# Mutating a minibinder against mRNA interferase from Bacillota

Target, mRNA interferase: MLFKQGDIVFMDFNPIRGHEQAGRRPALIVSNNDYNRIMGLYIVCPITNNTKVFPSHVLLPSGLSTTGAVLCEHVRTVDIGKRNPIKKEECPASTLDEVLEIVESLF

Starting minibinder: DPRLEKQYAKIRRSAAKEERAEIRASRALMAFEAAGGTDPKLEKRWEKRVRQYDRAAVRTLLLIKELARLEAEIASQ

Computed backbone of the complex, before any changes:
Amino acid sequence: MLFKQGDIVFMDFNPIRGHEQAGRRPALIVSNNDYNRIMGLYIVCPITNNTKVFPSHVLLPSGLSTTGAVLCEHVRTVDIGKRNPIKKEECPASTLDEVLEIVESLF
Amino acid sequence: DPRLEKQYAKIRRSAAKEERAEIRASRALMAFEAAGGTDPKLEKRWEKRVRQYDRAAVRTLLLIKELARLEAEIASQ
Repeated sequence: MLFKQGDIVFMDFNPIRGHEQAGRRPALIVSNNDYNRIMGLYIVCPITNNTKVFPSHVLLPSGLSTTGAVLCEHVRTVDIGKRNPIKKEECPASTLDEVLEIVESLF
Repeated sequence: DPRLEKQYAKIRRSAAKEERAEIRASRALMAFEAAGGTDPKLEKRWEKRVRQYDRAAVRTLLLIKELARLEAEIASQ
């Protein structure tokens, strides 16, 4: 298993709605480790530098090398092996828990 | 459990559909931009592909939610 829940991973994103979230971007792994192993798929939330305040955006704490906010409303499934993934760091547990609560509330 | 295996297969198929929809939306955006970013027919095609992608992404997530429900049901038996 290449990555685990809570990893911040740089990967390739296709431009879909524009280029803000496109190209080589960080994302937070939100799917649990058993799901990742069994399915060979990951559920991720993109991370972007965003000037808009919105309830489904979770700001990364200072002190990380990755900056920006986790876009919980853009949670999506990826075949991560096709996206040139590189682990950058681990997200602090309190931030991960906040993201997980929001993601669960969306569906 | 055969119910779990069926659900895994549904998720894999839906994720593949989602990936294809992502690629089509991306191609439509790039075609719109390559034509100067002002062609209304290309803009409408791009918008349609984005809606198709959004629906596919929601469907995959709903199938994953159903997997969690099935796992809980099986664990209670």

Every structure and binding effect here is inferred by computation, not observed in an experiment.

## Round 1: Y8R

Tyr8, on the binder's first helix, rests against target Ile38 and Met39. In our computational screen, Y8R is predicted to strengthen binding, and the mutant becomes the incumbent. Arg8 keeps both partners, probably through its long hydrocarbon stem, and binder Leu29 gains contact with target Ile16. These contacts do not clearly explain the gain.

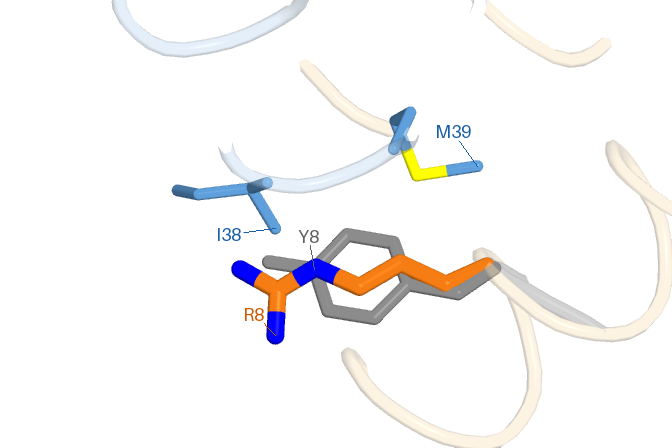
Y8R beside target Ile38 and Met39, with the old side chain gray, the new one orange and target residues blue. The close-ups each come from a single predicted structure, whose polar contacts are dashed; the description keeps to bonds found in a majority of the models.

## Round 2: E22R

Binder Glu22 hydrogen-bonds to target Asn14, lies against Asn14 and Ile16, and forms a salt bridge with Arg83. The computed call on E22R: far worse. Arg22 still reaches Asn14 and Ile16, but brings positive charge close to target Arg76 and Arg83, probably replacing attraction with repulsion.

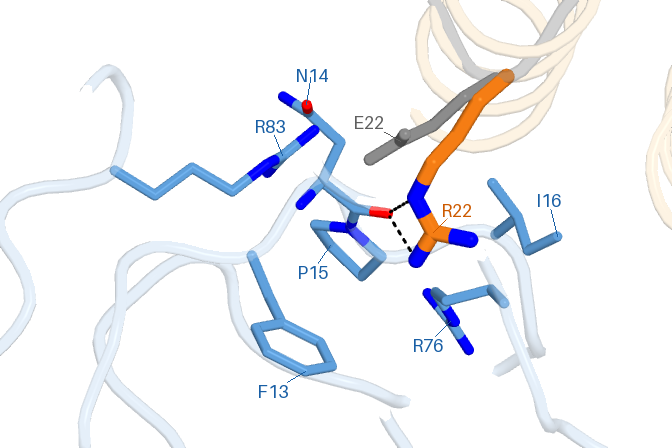
E22R among target residues including Asn14, Ile16, Arg76 and Arg83.

## Round 3: E33A

Binder Glu33 touches and hydrogen-bonds to target His19. The E33A mutant is expected to bind about as well as the incumbent, which stays. Ala33 has no lasting target contact, suggesting that the His19 bond adds little.

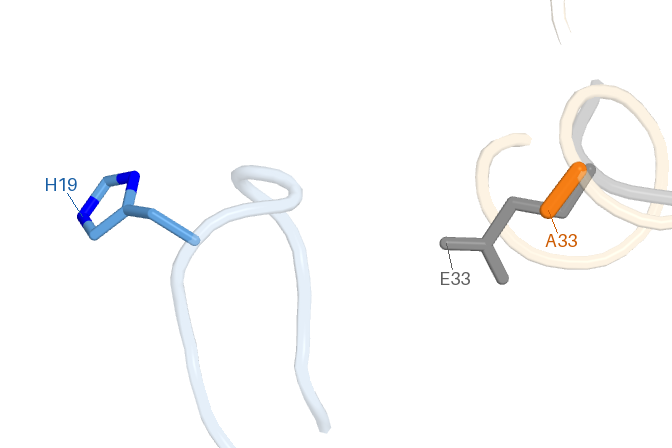
E33A beside target His19.

## Round 4: E18K

Binder Glu18 leans on target Thr77 and hydrogen-bonds to its backbone. Applied to the incumbent, E18K strongly disfavors predicted binding. Lys18 keeps the hydrogen bond but sits near target Arg83, so charge repulsion is a likely cause. Binder Glu19 also switches its salt bridge from target Lys82 to Arg83.

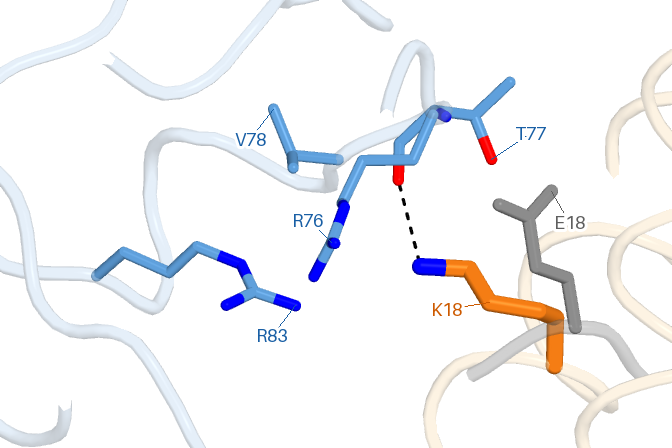
E18K with target Arg76, Thr77, Val78 and Arg83.

## Round 5: R24K

Binder Arg24 makes no persistent contact with the target. R24K is evaluated for its effect on binding, and the prediction is neutral. Lys24 also stays clear of the target and preserves the charge, which probably explains the result. Arg24 remains.

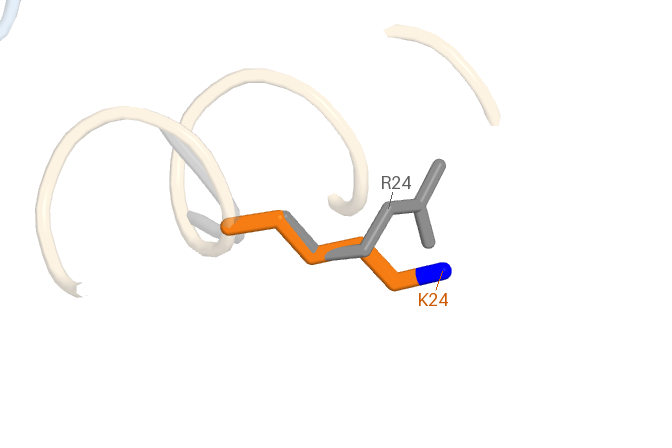
R24K, with no target residue near enough to draw.

## Round 6: R8I

The incumbent's Arg8 lies across target Ile38 and Met39. Our screen predicts that R8I greatly weakens binding. Ile8 reaches only Met39, and binder Arg12 moves its hydrogen bond from the backbone of Ile38 to that of Met39. Since tyrosine and arginine both touch Ile38, reach may matter more here than hydrophobicity.

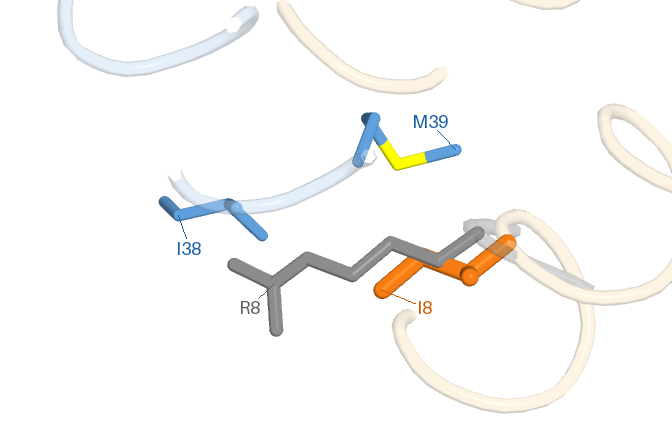
R8I beside target Ile38 and Met39.

## Round 7: A15G

Binder Ala15 sits against target Leu41. The modelled verdict on A15G: worse. Glycine lacks the methyl group and loses that contact. Its flexibility may also make the helix less stable.

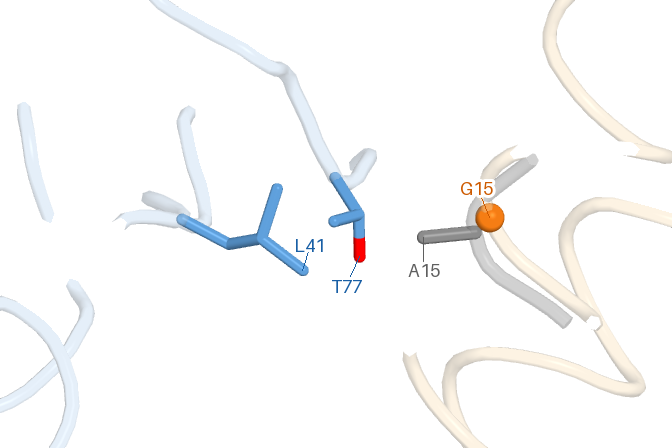
A15G with target Leu41 and Thr77.

## Round 8: E18I

Binder Glu18 still contacts target Thr77 and bonds to its backbone. The E18I mutant should, by prediction, bind much as the incumbent does, and it is not kept. Ile18 only grazes Thr77, so the hydrogen bond seems dispensable. Binder Glu19 switches partners just as in round 4, which points further to lysine's charge as the problem there.

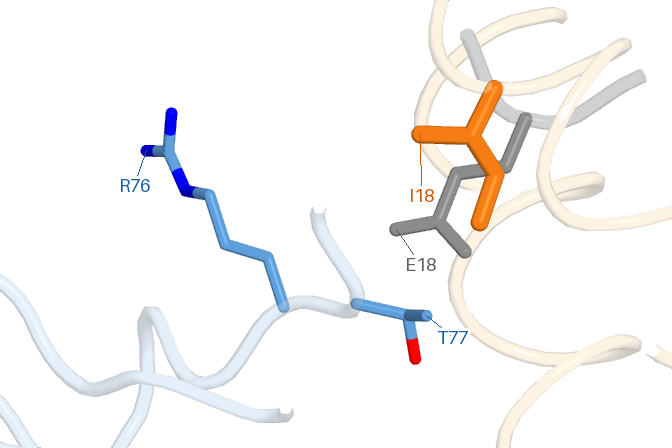
E18I beside target Arg76 and Thr77.

## Round 9: A57V

Ala57, on the binder's second helix, just brushes target Val75. Applied to the incumbent, A57V favors predicted binding, and it joins Y8R in the new incumbent. Val57 settles against target Arg76, although binder Leu61 loses touch with Val75. The larger nonpolar side chain probably fills space that alanine leaves open.

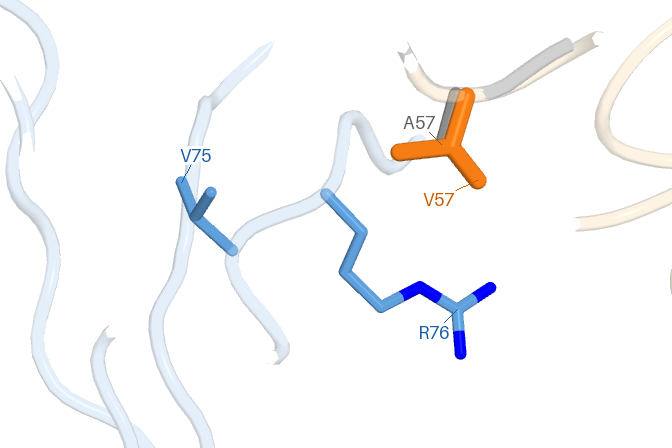
A57V beside target Val75 and Arg76.

## Round 10: K17E

Binder Lys17 has no stable partner on the target. When K17E is evaluated for binding, the computed call is neutral, and Lys17 stays. Glu17 finds no partner either, so this position seems too removed from the interface for a charge reversal to matter.

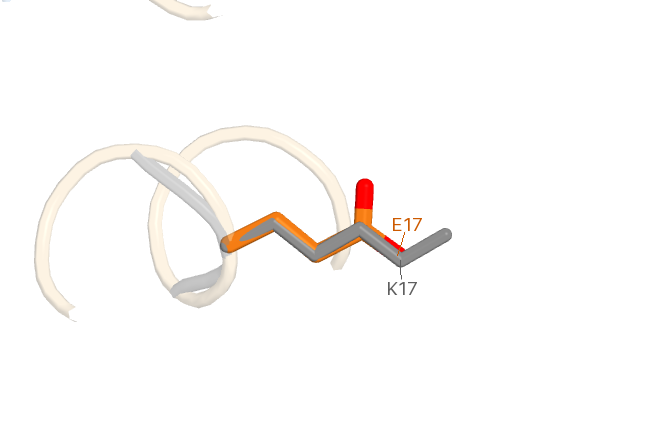
K17E, with no target residue within drawing range.

## Round 11: E18Q

In the new incumbent, Glu18 hydrogen-bonds to the backbone of target Thr77. In our screen, E18Q is predicted to leave binding about the same, and it is set aside. Gln18 preserves the bond without the charge. Position 18 apparently accepts neutral and negative side chains alike.

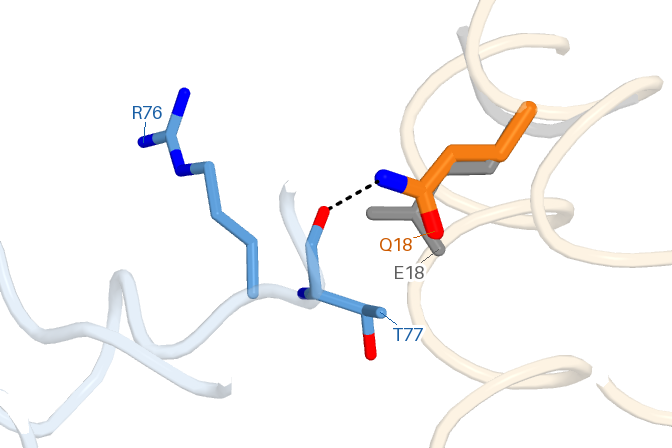
E18Q with target Arg76 and Thr77.

## Round 12: A25M

Binder Ala25 makes only glancing contact with target Ile16. The predicted call for A25M: far worse. Met25 presses on Ile16, but binder Glu22, Val50 and Val57 lose their respective contacts with target Ile16, Arg17 and Arg76. The added bulk probably disturbs the surrounding fit, costing more than the new contact supplies.

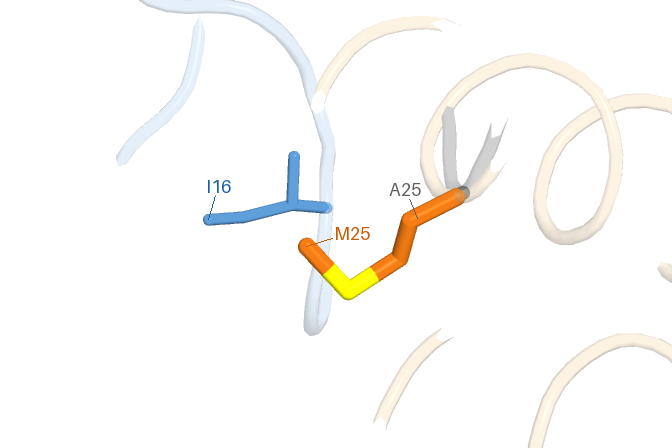
A25M beside target Ile16.

## Round 13: E33R

Binder Glu33 rests on target His19 and hydrogen-bonds to it. The E33R mutant is expected to bind about as avidly as the incumbent, so Glu33 stays. Arg33 bonds instead to the backbone of target Gly18 and Glu20, while nearby packing shows both gains and losses. With alanine also tolerated, this position seems to contribute little.

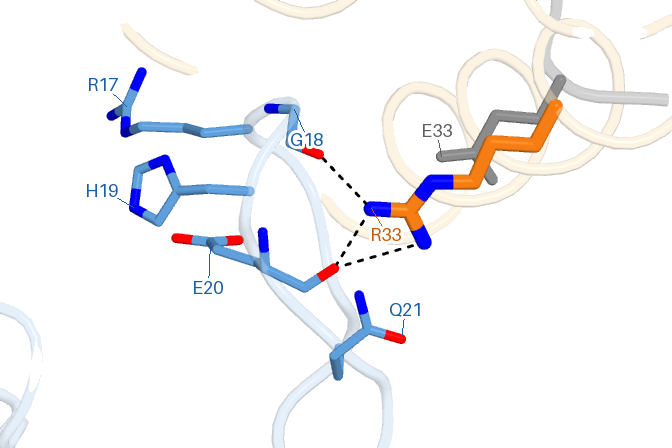
E33R along the target stretch from Arg17 to Gln21.

## Round 14: I64M

Binder Ile64 nestles against target Tyr35 and Ile43. Applied to the incumbent, I64M is modelled as binding-neutral and is not adopted. Met64 holds the same partners, and binder Leu61 regains target Val75. Either hydrophobic side chain appears to cover this patch adequately.

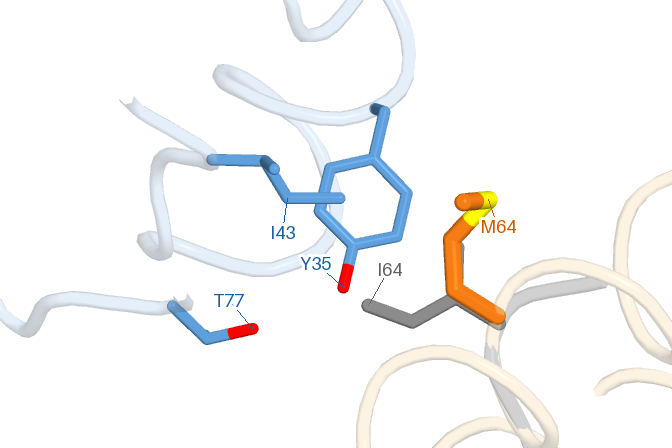
I64M with target Tyr35, Ile43 and Thr77.

## Round 15: Y53F

Binder Tyr53 lies against target Ile16 and hydrogen-bonds to Arg76. Y53F is assessed for its effect on binding, and the prediction is neutral, leaving Tyr53 in place. Phe53 lacks the hydroxyl and its bond but contacts both residues, suggesting that the ring does most of the work.

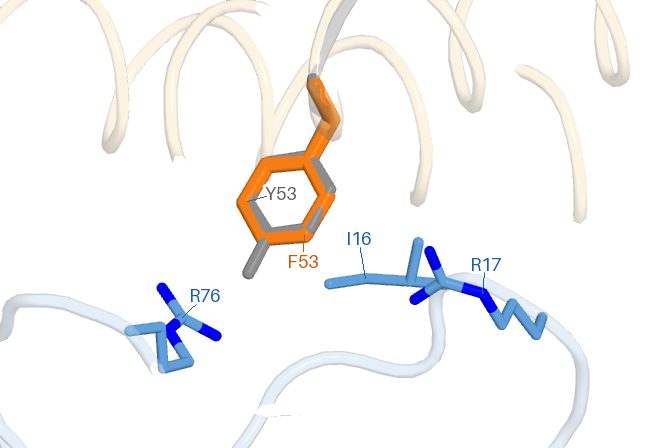
Y53F with target Ile16, Arg17 and Arg76.

## Round 16: E22M

Binder Glu22 now forms salt bridges with target Arg76 and Arg83, bonds to Asn14 and touches Ile16. Our screen predicts that E22M weakens binding. Met22 still lies against Asn14 and Ile16 but gives up the polar interactions. With a neutral residue worse and a positive one far worse, this site appears to prefer negative charge.

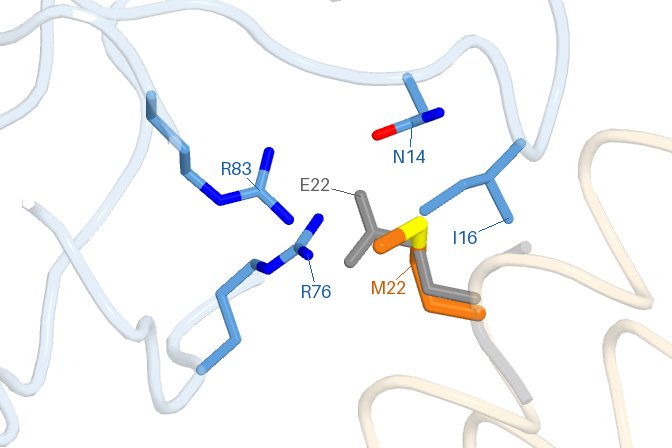
E22M among target Asn14, Ile16, Arg76 and Arg83.

## Round 17: V50E

Binder Val50 leans against target Arg17. The computed verdict on V50E: worse. Glu50 keeps that contact and adds a hydrogen bond to the Arg17 backbone, but forms no salt bridge. Meanwhile, binder Trp46 loses its bond to the backbone of target Ile16, and binder Glu22 its salt bridge with target Arg76. These losses may outweigh the gain.

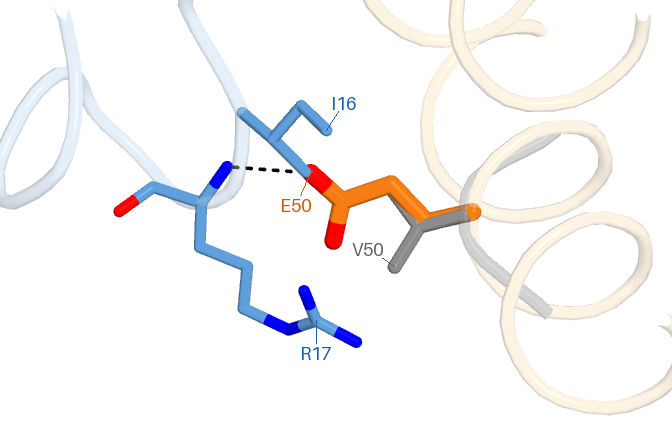
V50E beside target Ile16 and Arg17.

## The design with Y8R and A57V

The best design overall carries Y8R and A57V. It is predicted to bind far better than the starting design, and its interface is modelled with confidence.

Final sequence: DPRLEKQRAKIRRSAAKEERAEIRASRALMAFEAAGGTDPKLEKRWEKRVRQYDRAVVRTLLLIKELARLEAEIASQ

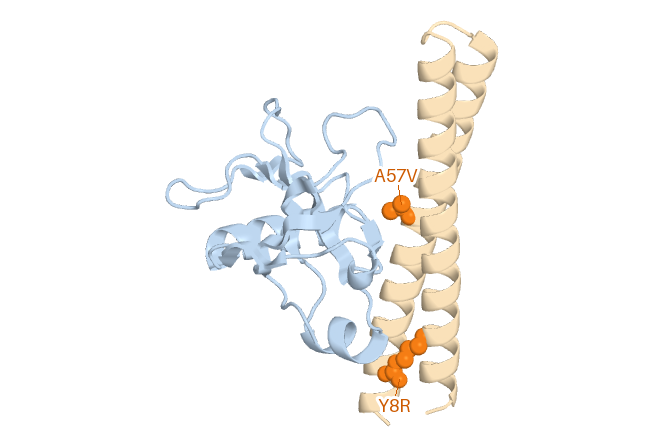
The final complex, with the target pale blue, the binder pale orange and the Y8R and A57V side chains as orange spheres.

## What this target wants from a binder

The predictions favor negative charge at binder position 22, facing target Arg76 and Arg83. At position 8 they favor a long side chain spanning target Ile38 and Met39, with arginine the best of those tried. Modest nonpolar residues suit several other sites: alanine at 15 and 25, by target Leu41 and Ile16, and valine at 50 and 57, against target Arg17 and Arg76.

Either aromatic ring tried serves at binder position 53, as does isoleucine or methionine at 64, while positions 17, 24 and 33 tolerate the mutations tested. Binder Arg12, Trp46, Asp54 and Leu61 are among the other residues forming the modelled interface, but their preferences are untested.

The predictions argue against positive charge at binder positions 18 and 22, methionine at 22, isoleucine at 8, glycine at 15, bulk at 25 and glutamate at 50. An added contact is best judged together with what the rest of the interface loses.